A protein surface that mixes oily and charged side chains asks two things of a binder: cover the hydrocarbon closely, and compensate any charge that loses its water. The site considered here, on a STAS domain-containing protein from Streptomyces, posed that problem with a mostly helical patch of leucine, valine and alanine alongside arginines and acidic residues.

The target sequence was: MSFCRRGGLPGMDPLSPVALVVTGRVTRAGVPRLCAELEAILAASDAAVVDCDVGGLERADLAAVEAIARLSLVARRSGGRRLRLCGTPPELRLLIDLVGLADVLALAEGSP

The starting design, a helical minibinder of 74 residues, was: SEVDELKFWARINAGAMVLAFVAAGEKARDQMARRDEFFREIDRLTSVEDLERLIEELKRLVEEGKRRARARAQ

Computed backbone of the complex, before any changes:
């Protein structure tokens, strides 16, 4: 069983899992900030997989899927790393499967 | 590599095509089969120019699906 690490503190705990937290409503205007945040996490870590907690998303829509896709590209460009989604709402998981992103993500199942 | 990144992006657009046409009322199974044919073509292509052309084709399909979905909603 693989756990998404929770409660990664922004810039404060070198022993905590490195995690990008996405909450609320994802908009096109907000994607660059998410990408910059991920780039900072990648620069501070050599982990092959970077956790992305999406359990706080208010909407599972195409904008969220596109943002996840762009974040995945950022990780891949940074040494071939993968984004692992944690807390994925069922609706978002369905959309990810339909658009073919599951093959390039490391999805956390959350169950033993 | 630049080719590998373009293949990744092409796959994302092929998936977006599925979403757009399913929202337009098409069957998911049919659109996933269509997506899988694009995945096979993506795997075959080896040049940046060919992949960029395929990505533009896929983007046009996504926009077509979105137009149909809007028309269906009226």
């Amino acid at each position: 069983m693989s756990f998404c690490r929770r409660g990664g503190l922004p810039g404060m705990d070198p022993l905590s899992p490195v995690a990008l937290v996405v909450t609320g409503r994802v908009t096109r205007a907000g994607v660059p900030r998410l990408c910059a945040e991920l780039e900072a996490i990648l620069a501070a870590s050599d982990a092959a997989v970077v956790d992305c907690d999406v359990g706080g998303l208010e909407r599972a829509d195409l904008a969220a899927v596109e943002a996840i896709a762009r974040l995945s590209l950022v990780a891949r460009r940074s040494g071939g790393r993968r984004l692992r989604l944690c807390g994925t709402p069922p609706e978002l998981r369905l959309l990810i499967d339909l658009v073919g992103l599951a093959d390039v993500l490391a999805l956390a199942e959350g169950s033993p | 590599s630049e080719v590998d990144e373009l293949k990744f992006w092409a796959r994302i657009n092929a998936g977006a095509m599925v979403l757009a046409f399913v929202a337009a009322g098409e069957k998911a199974r049919d659109q996933m089969a269509r997506r899988d044919e694009f995945f096979r073509e993506i795997d075959r292509l080896t040049s940046v120019e060919d992949l960029e052309r395929l990505i533009e084709e896929l983007k046009r399909l996504v926009e077509e699906g979105k137009r149909r979905a809007r028309a269906r909603a009226q």

Every structure and outcome below reflects a computed prediction of the interface, and none was measured in a laboratory. Each candidate was made from the baseline, the best design up to that point, and was compared with it. Swaps always refer to the binder.

The first candidate combined E5→R in helix 1 with R35→T in helix 2 and was a poorer predicted binder. Neither it nor the starting design could be placed reliably on the target, so no contacts explained the difference.

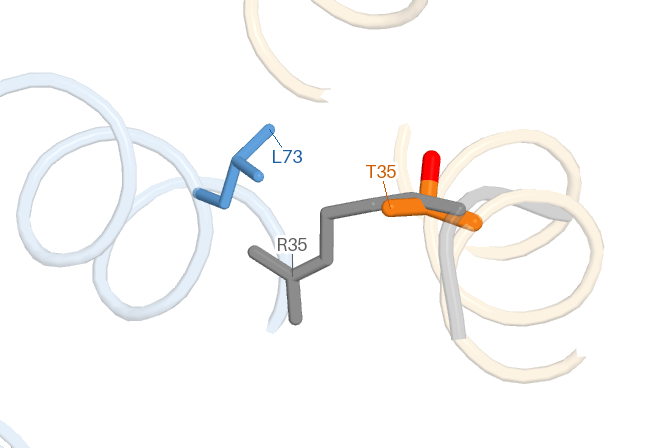
The R35→T swap near target L73, with the old binder laid onto the new pose, the old side chain gray, the new one orange and target residues blue. Here and below, any dashes link polar atoms that lie close in one sampled model; the text goes by what most predictions agree on, which may be fewer bonds.

R35→D alone also gave a poorer predicted binder. The swap reversed a charge, but with both poses uncertain, the loss could not be tied to a partner on the target.

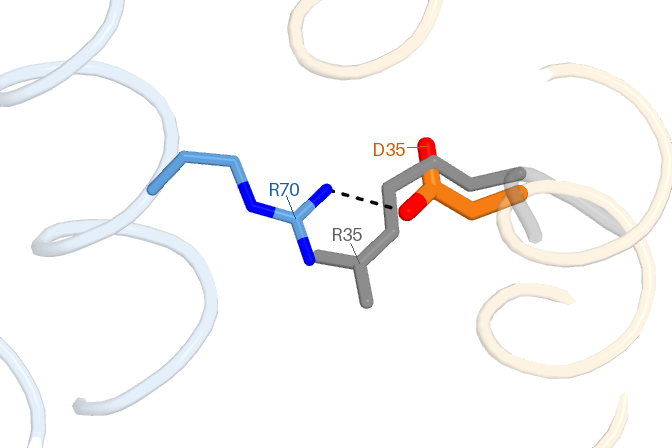
R35→D near target R70, with the old binder laid onto the new pose.

With G15→V in helix 1, the candidate was a poorer predicted binder. Valine added a branched side chain where there had been none, and the binder's placement remained unresolved.

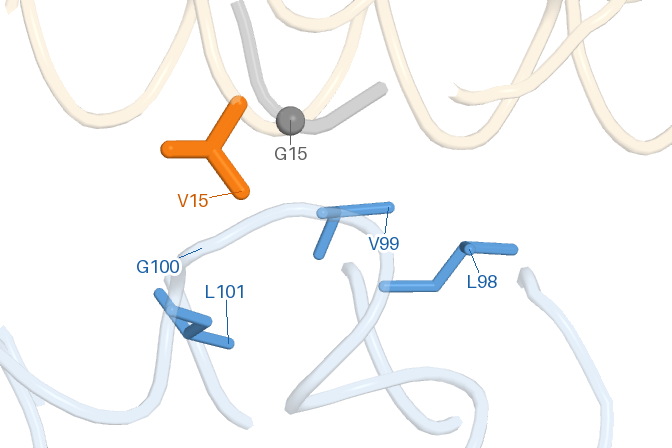
G15→V with target L98, V99, G100 and L101.

Pairing G15→V with M32→V in helix 2 likewise produced a poorer predicted binder. Again there were no dependable contacts to interpret, and the starting design remained the baseline.

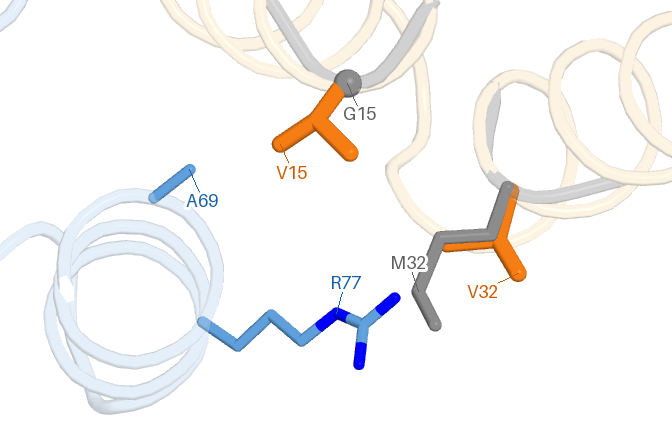
G15→V and M32→V with target A69 and R77, the old binder laid onto the new pose.

V22→I in helix 1 and E26→M in the following loop together made a better predicted binder, and both were carried forward. The design now had a credible pose, yet neither new side chain kept a consistent contact with the target. An indirect effect on the binder's own shape was possible, but the contacts did not explain the gain, and neither swap could be credited alone.

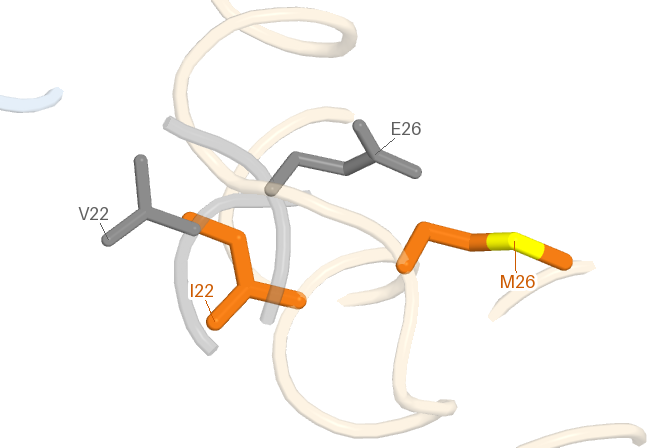
V22→I and E26→M, with no target residue near enough to be drawn.

A candidate carrying I12→T in helix 1 and E56→D in helix 3 was a far poorer predicted binder. Binder I12 had rested against target A69 and L101, whereas binder E56 had no lasting partner on the target. After the swaps, the pose became uncertain. Putting threonine's hydroxyl into a nonpolar contact seemed the likelier cause, although the two changes were never separated.

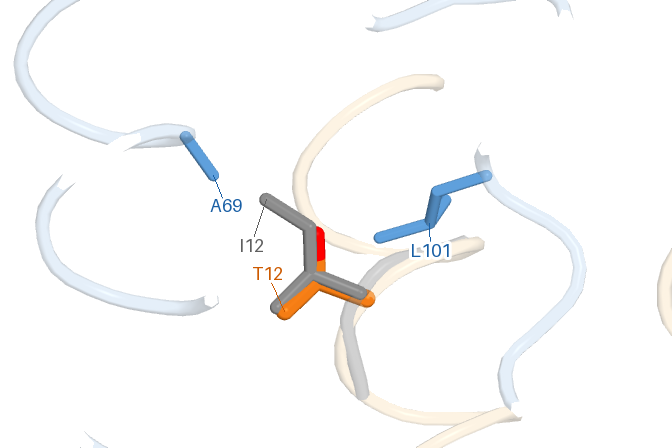
I12→T with target A69 and L101, the variant laid onto the earlier pose.

G15→I yielded a far poorer predicted binder. The glycine had only grazed target V99, and with isoleucine no reliable pose remained. Glycine lets a helix approach another surface closely, so its slight contact may have marked a spot with little room to spare.

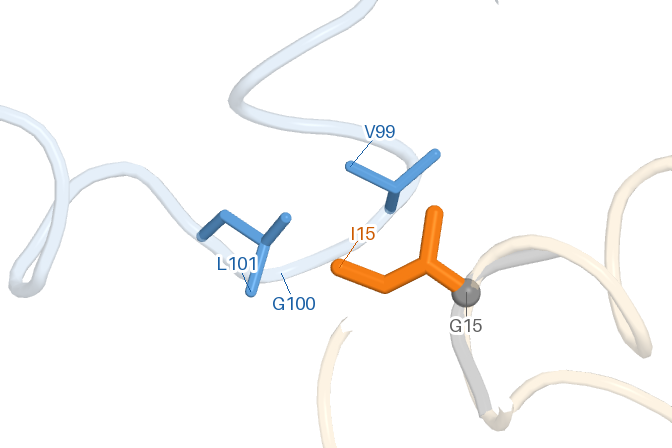
G15→I with target V99, G100 and L101, the variant laid onto the earlier pose.

After N13→K in helix 1, predicted binding was about the same. The asparagine had made no persistent target contact, and the lysine brought a positive charge near target R28. Like charges repel, though this pairing apparently cost little. The swap was not kept.

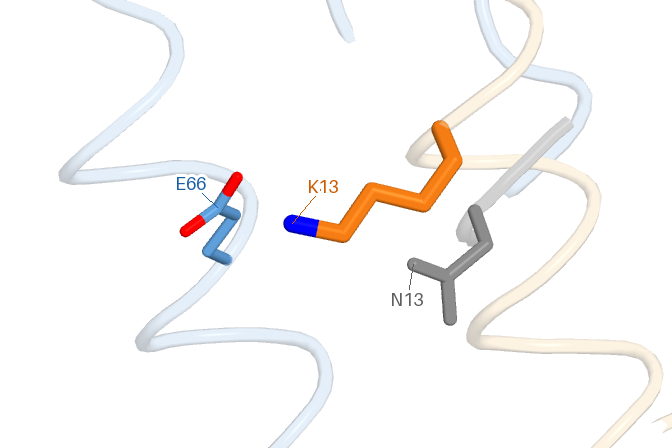
N13→K with target E66.

R35→P made the design a far poorer predicted binder. The arginine had donated a hydrogen bond to the backbone of target L98, and the proline variant could not be placed with confidence. Proline cannot donate that bond and also disrupts helices, so either effect could have contributed.

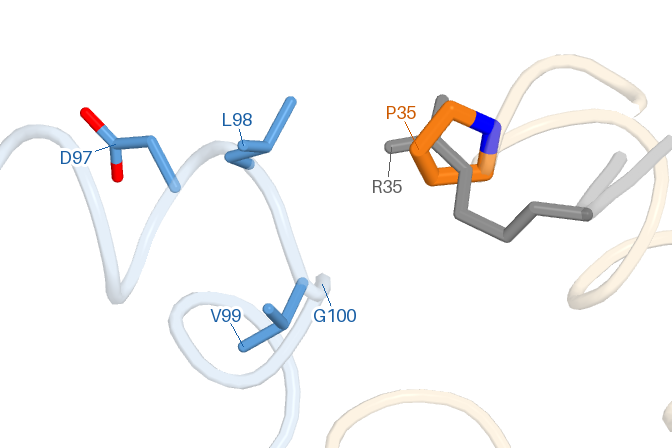
R35→P with target D97, L98, V99 and G100.

The candidate with W9→H in helix 1 was a far better predicted binder and became the baseline. Tryptophan had lain against target E66 and R70, while histidine formed a hydrogen bond to E66. A smaller, polar ring plausibly suited this charged part of the site better than a broad indole. Contacts shifted elsewhere too: binder V18 gained packing against target L98, binder I12 lost its packing with target L101, and binder L19 lost that with target L95. The benefit may therefore have included a reseating of the whole helix.

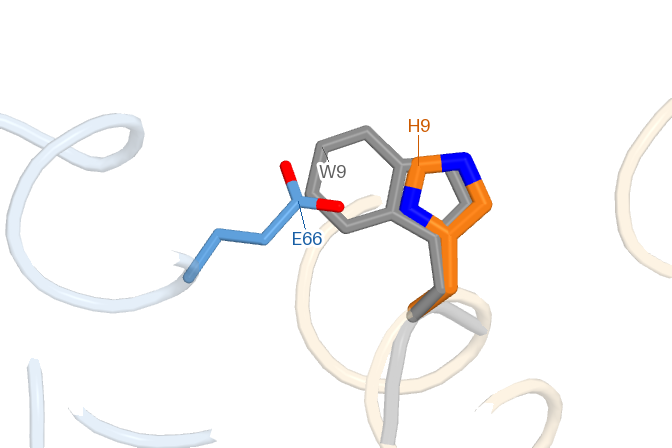
W9→H with target E66, the old binder laid onto the new pose.

E5→Y gave a far poorer predicted binder. The glutamate had leaned on target L73. Tyrosine kept that contact, added packing against target R70, and hydrogen-bonded to target E66 and R70, but binder H9 lost its bond to E66. That loss, or the removal of a negative charge near the target's arginines, may have outweighed the additions. More contacts at one position did not guarantee a better interface.

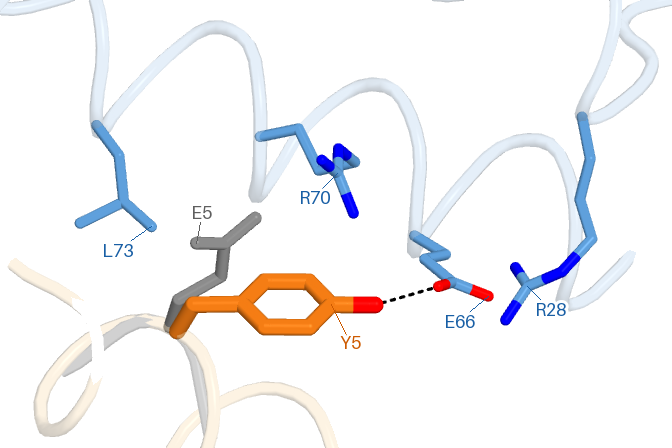
E5→Y with target R28, E66, R70 and L73.

Together, G15→W and M32→Y produced a far poorer predicted binder. Binder G15 had brushed target L62, L98 and V99, and binder M32 had sat against L98. With both aromatic rings present, no dependable pose emerged. Crowding around L98 was a reasonable inference, though each swap's share was unknown.

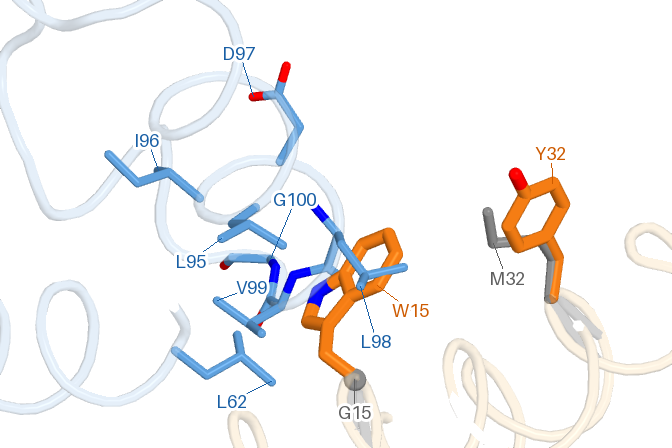
G15→W and M32→Y with target L62 and L95 through G100, the variant laid onto the earlier pose.

The combination of D4→M in helix 1 and F39→Y in helix 2 was a far poorer predicted binder. Binder D4 had only skimmed target L73 and R76, while binder F39 had covered target V99 and G100. The variant's placement was uncertain. Losing an acid near an arginine or adding a hydroxyl to a nonpolar contact could each have hurt.

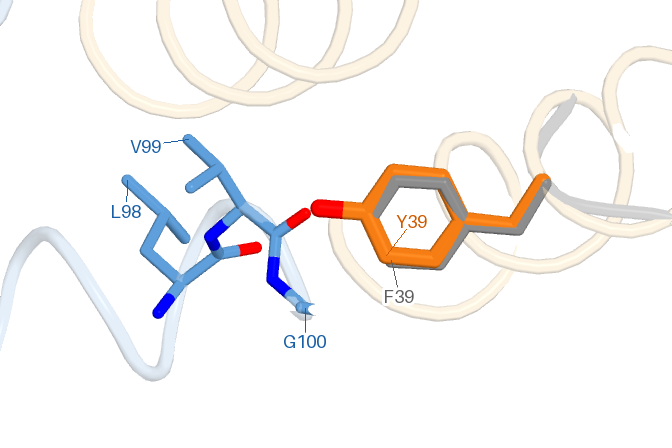
F39→Y with target L98, V99 and G100, the variant laid onto the earlier pose.

With R11→Y in helix 1, the design became a far poorer predicted binder. Arginine had lightly touched target V99, G100 and L101, and tyrosine settled against L101. Meanwhile, binder H9 lost its hydrogen bond to target E66, and binder I12 lost its packing with target V65. Accommodating the ring seemed to have disturbed neighboring contacts along the helix.

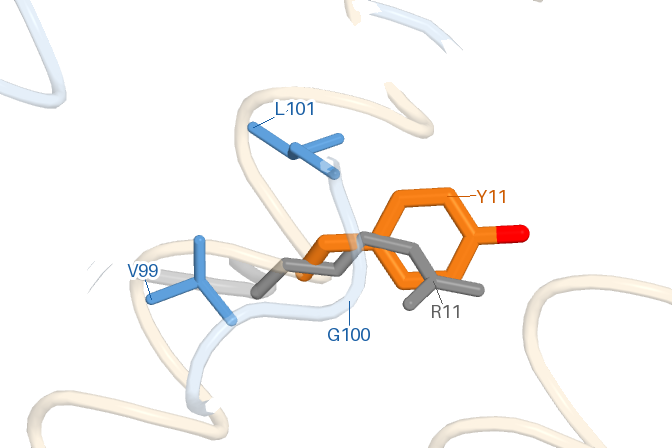
R11→Y with target V99, G100 and L101.

D4→L paired with F39→Y was a far poorer predicted binder. The aspartate's glancing contacts with target L73 and R76, and the phenylalanine's packing with target V99 and G100, gave way to an unresolved pose. Both candidates containing F39→Y had also replaced binder D4 with a nonpolar residue, so the tyrosine could not be singled out.

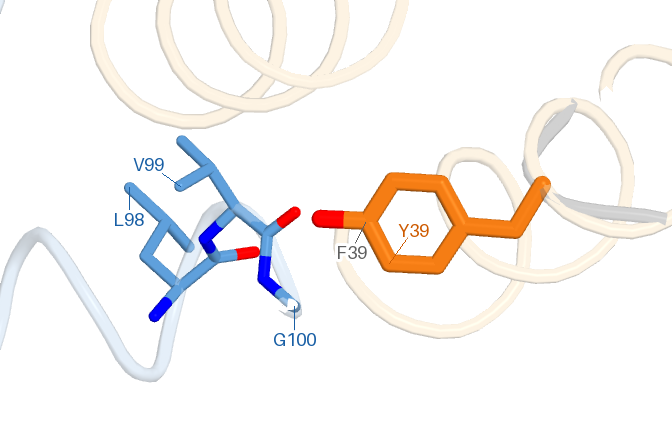
F39→Y beside target L98, V99 and G100, with this variant laid onto the earlier pose.

L19→F in helix 1 resulted in a far poorer predicted binder. Leucine had nestled against target L98, whereas the phenylalanine variant had no trustworthy placement. Since both side chains are hydrophobic, the result suggested that size and shape mattered here as well.

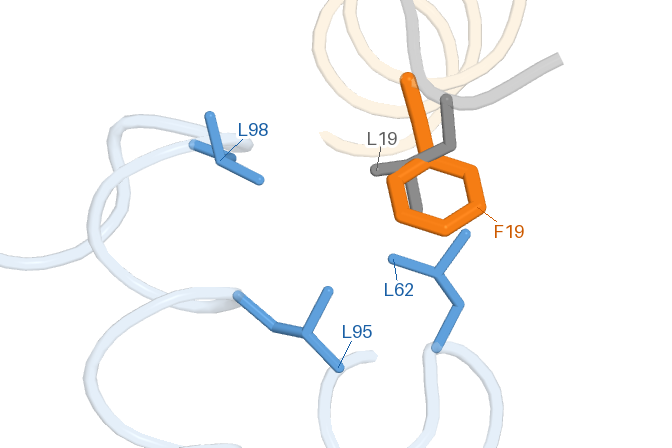
L19→F with target L62, L95 and L98.

G15→V, tried again on the current baseline, made a poorer predicted binder. In place of glycine's faint contacts with target L62, L98 and V99, valine pressed against target V99 and L101, but the binder adopted a different pose. As with the larger residues tried here, the added bulk appeared incompatible with the baseline's close approach.

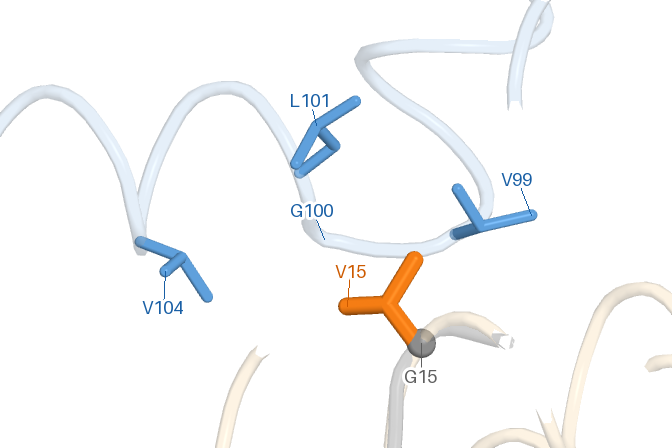
G15→V with target V99, G100, L101 and V104, the old binder laid onto the new pose.

The candidate bearing L19→K and F39→A was a far poorer predicted binder. Binder L19 had met target L98, and binder F39 had met target V99 and G100; afterward, the pose was indeterminate. One swap put a charge at an oily contact and the other removed a ring, so either or both could have been responsible.

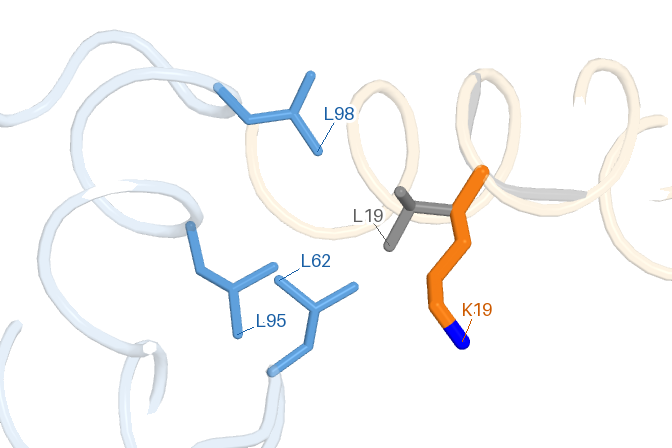
L19→K with target L62, L95 and L98, the variant laid onto the earlier pose.

F8→I in helix 1 gave a better predicted binder and was kept. Phenylalanine had reached target A69, L73, L101 and V104, while isoleucine retained only A69 and L73. Binder D4 gained packing against target L73 and binder H9 against target E66, although binder M32 lost its packing with target L98. The smaller hydrophobic side chain may have let this end of helix 1 sit more snugly.

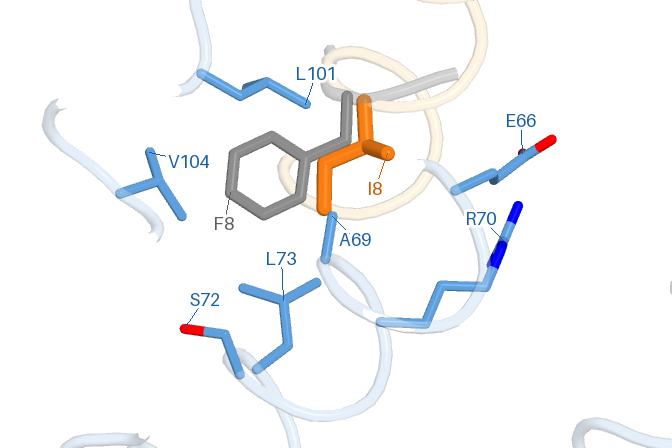
F8→I with target E66, A69, R70, S72, L73, L101 and V104.

The best design overall carried F8→I, W9→H, V22→I and E26→M. It was a far better predicted binder than the start and had a confidently modelled interface.

Its sequence was: SEVDELKIHARINAGAMVLAFIAAGMKARDQMARRDEFFREIDRLTSVEDLERLIEELKRLVEEGKRRARARAQ

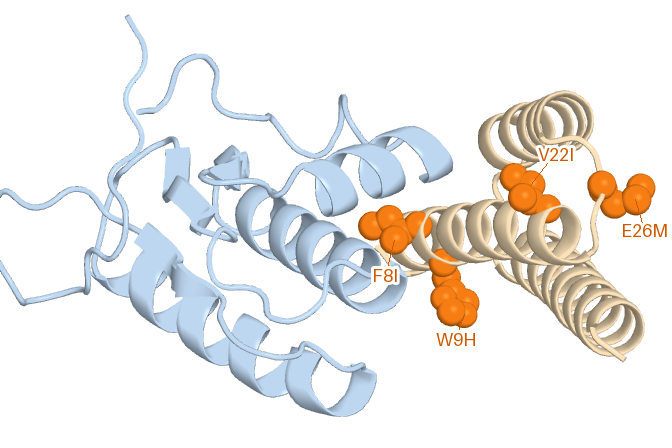
The whole final complex, with the target pale blue, the binder pale orange and the side chains that differ from the start shown as orange spheres.

Against this target, the predictions favored a helix presenting medium-sized aliphatic side chains to the oily surface. Binder I8 lay against target A69 and L73, binder I12 against target V65, E66 and V99, and binder V18 and L19 against target L98. From helix 2, binder F39 covered target V99 and G100. Glycine at binder position 15 fared better than every replacement tried, probably because it left room. Binder I22 and M26 were favored as a pair, without lasting target contacts of their own.

Around that core, the predictions favored polar residues with matching partners. Binder E5 formed salt bridges with target R70 and R77 and, like binder D4, rested on target L73. Binder H9 hydrogen-bonded to target E66. The binder's arginines donated hydrogen bonds to the target backbone, R11 to V99 and G100, and R35 to L98.

The predictions argued against large aromatic rings at binder positions 5, 8, 9, 11 and 19, added bulk at 15, and proline or aspartate at 35. Paired swaps cast more tentative doubt on polar residues at 12 and 19, nonpolar ones at 4, and replacements for F39. Overall, they favored a close fit that preserved the polar pairings over bigger side chains that simply touched more of the target.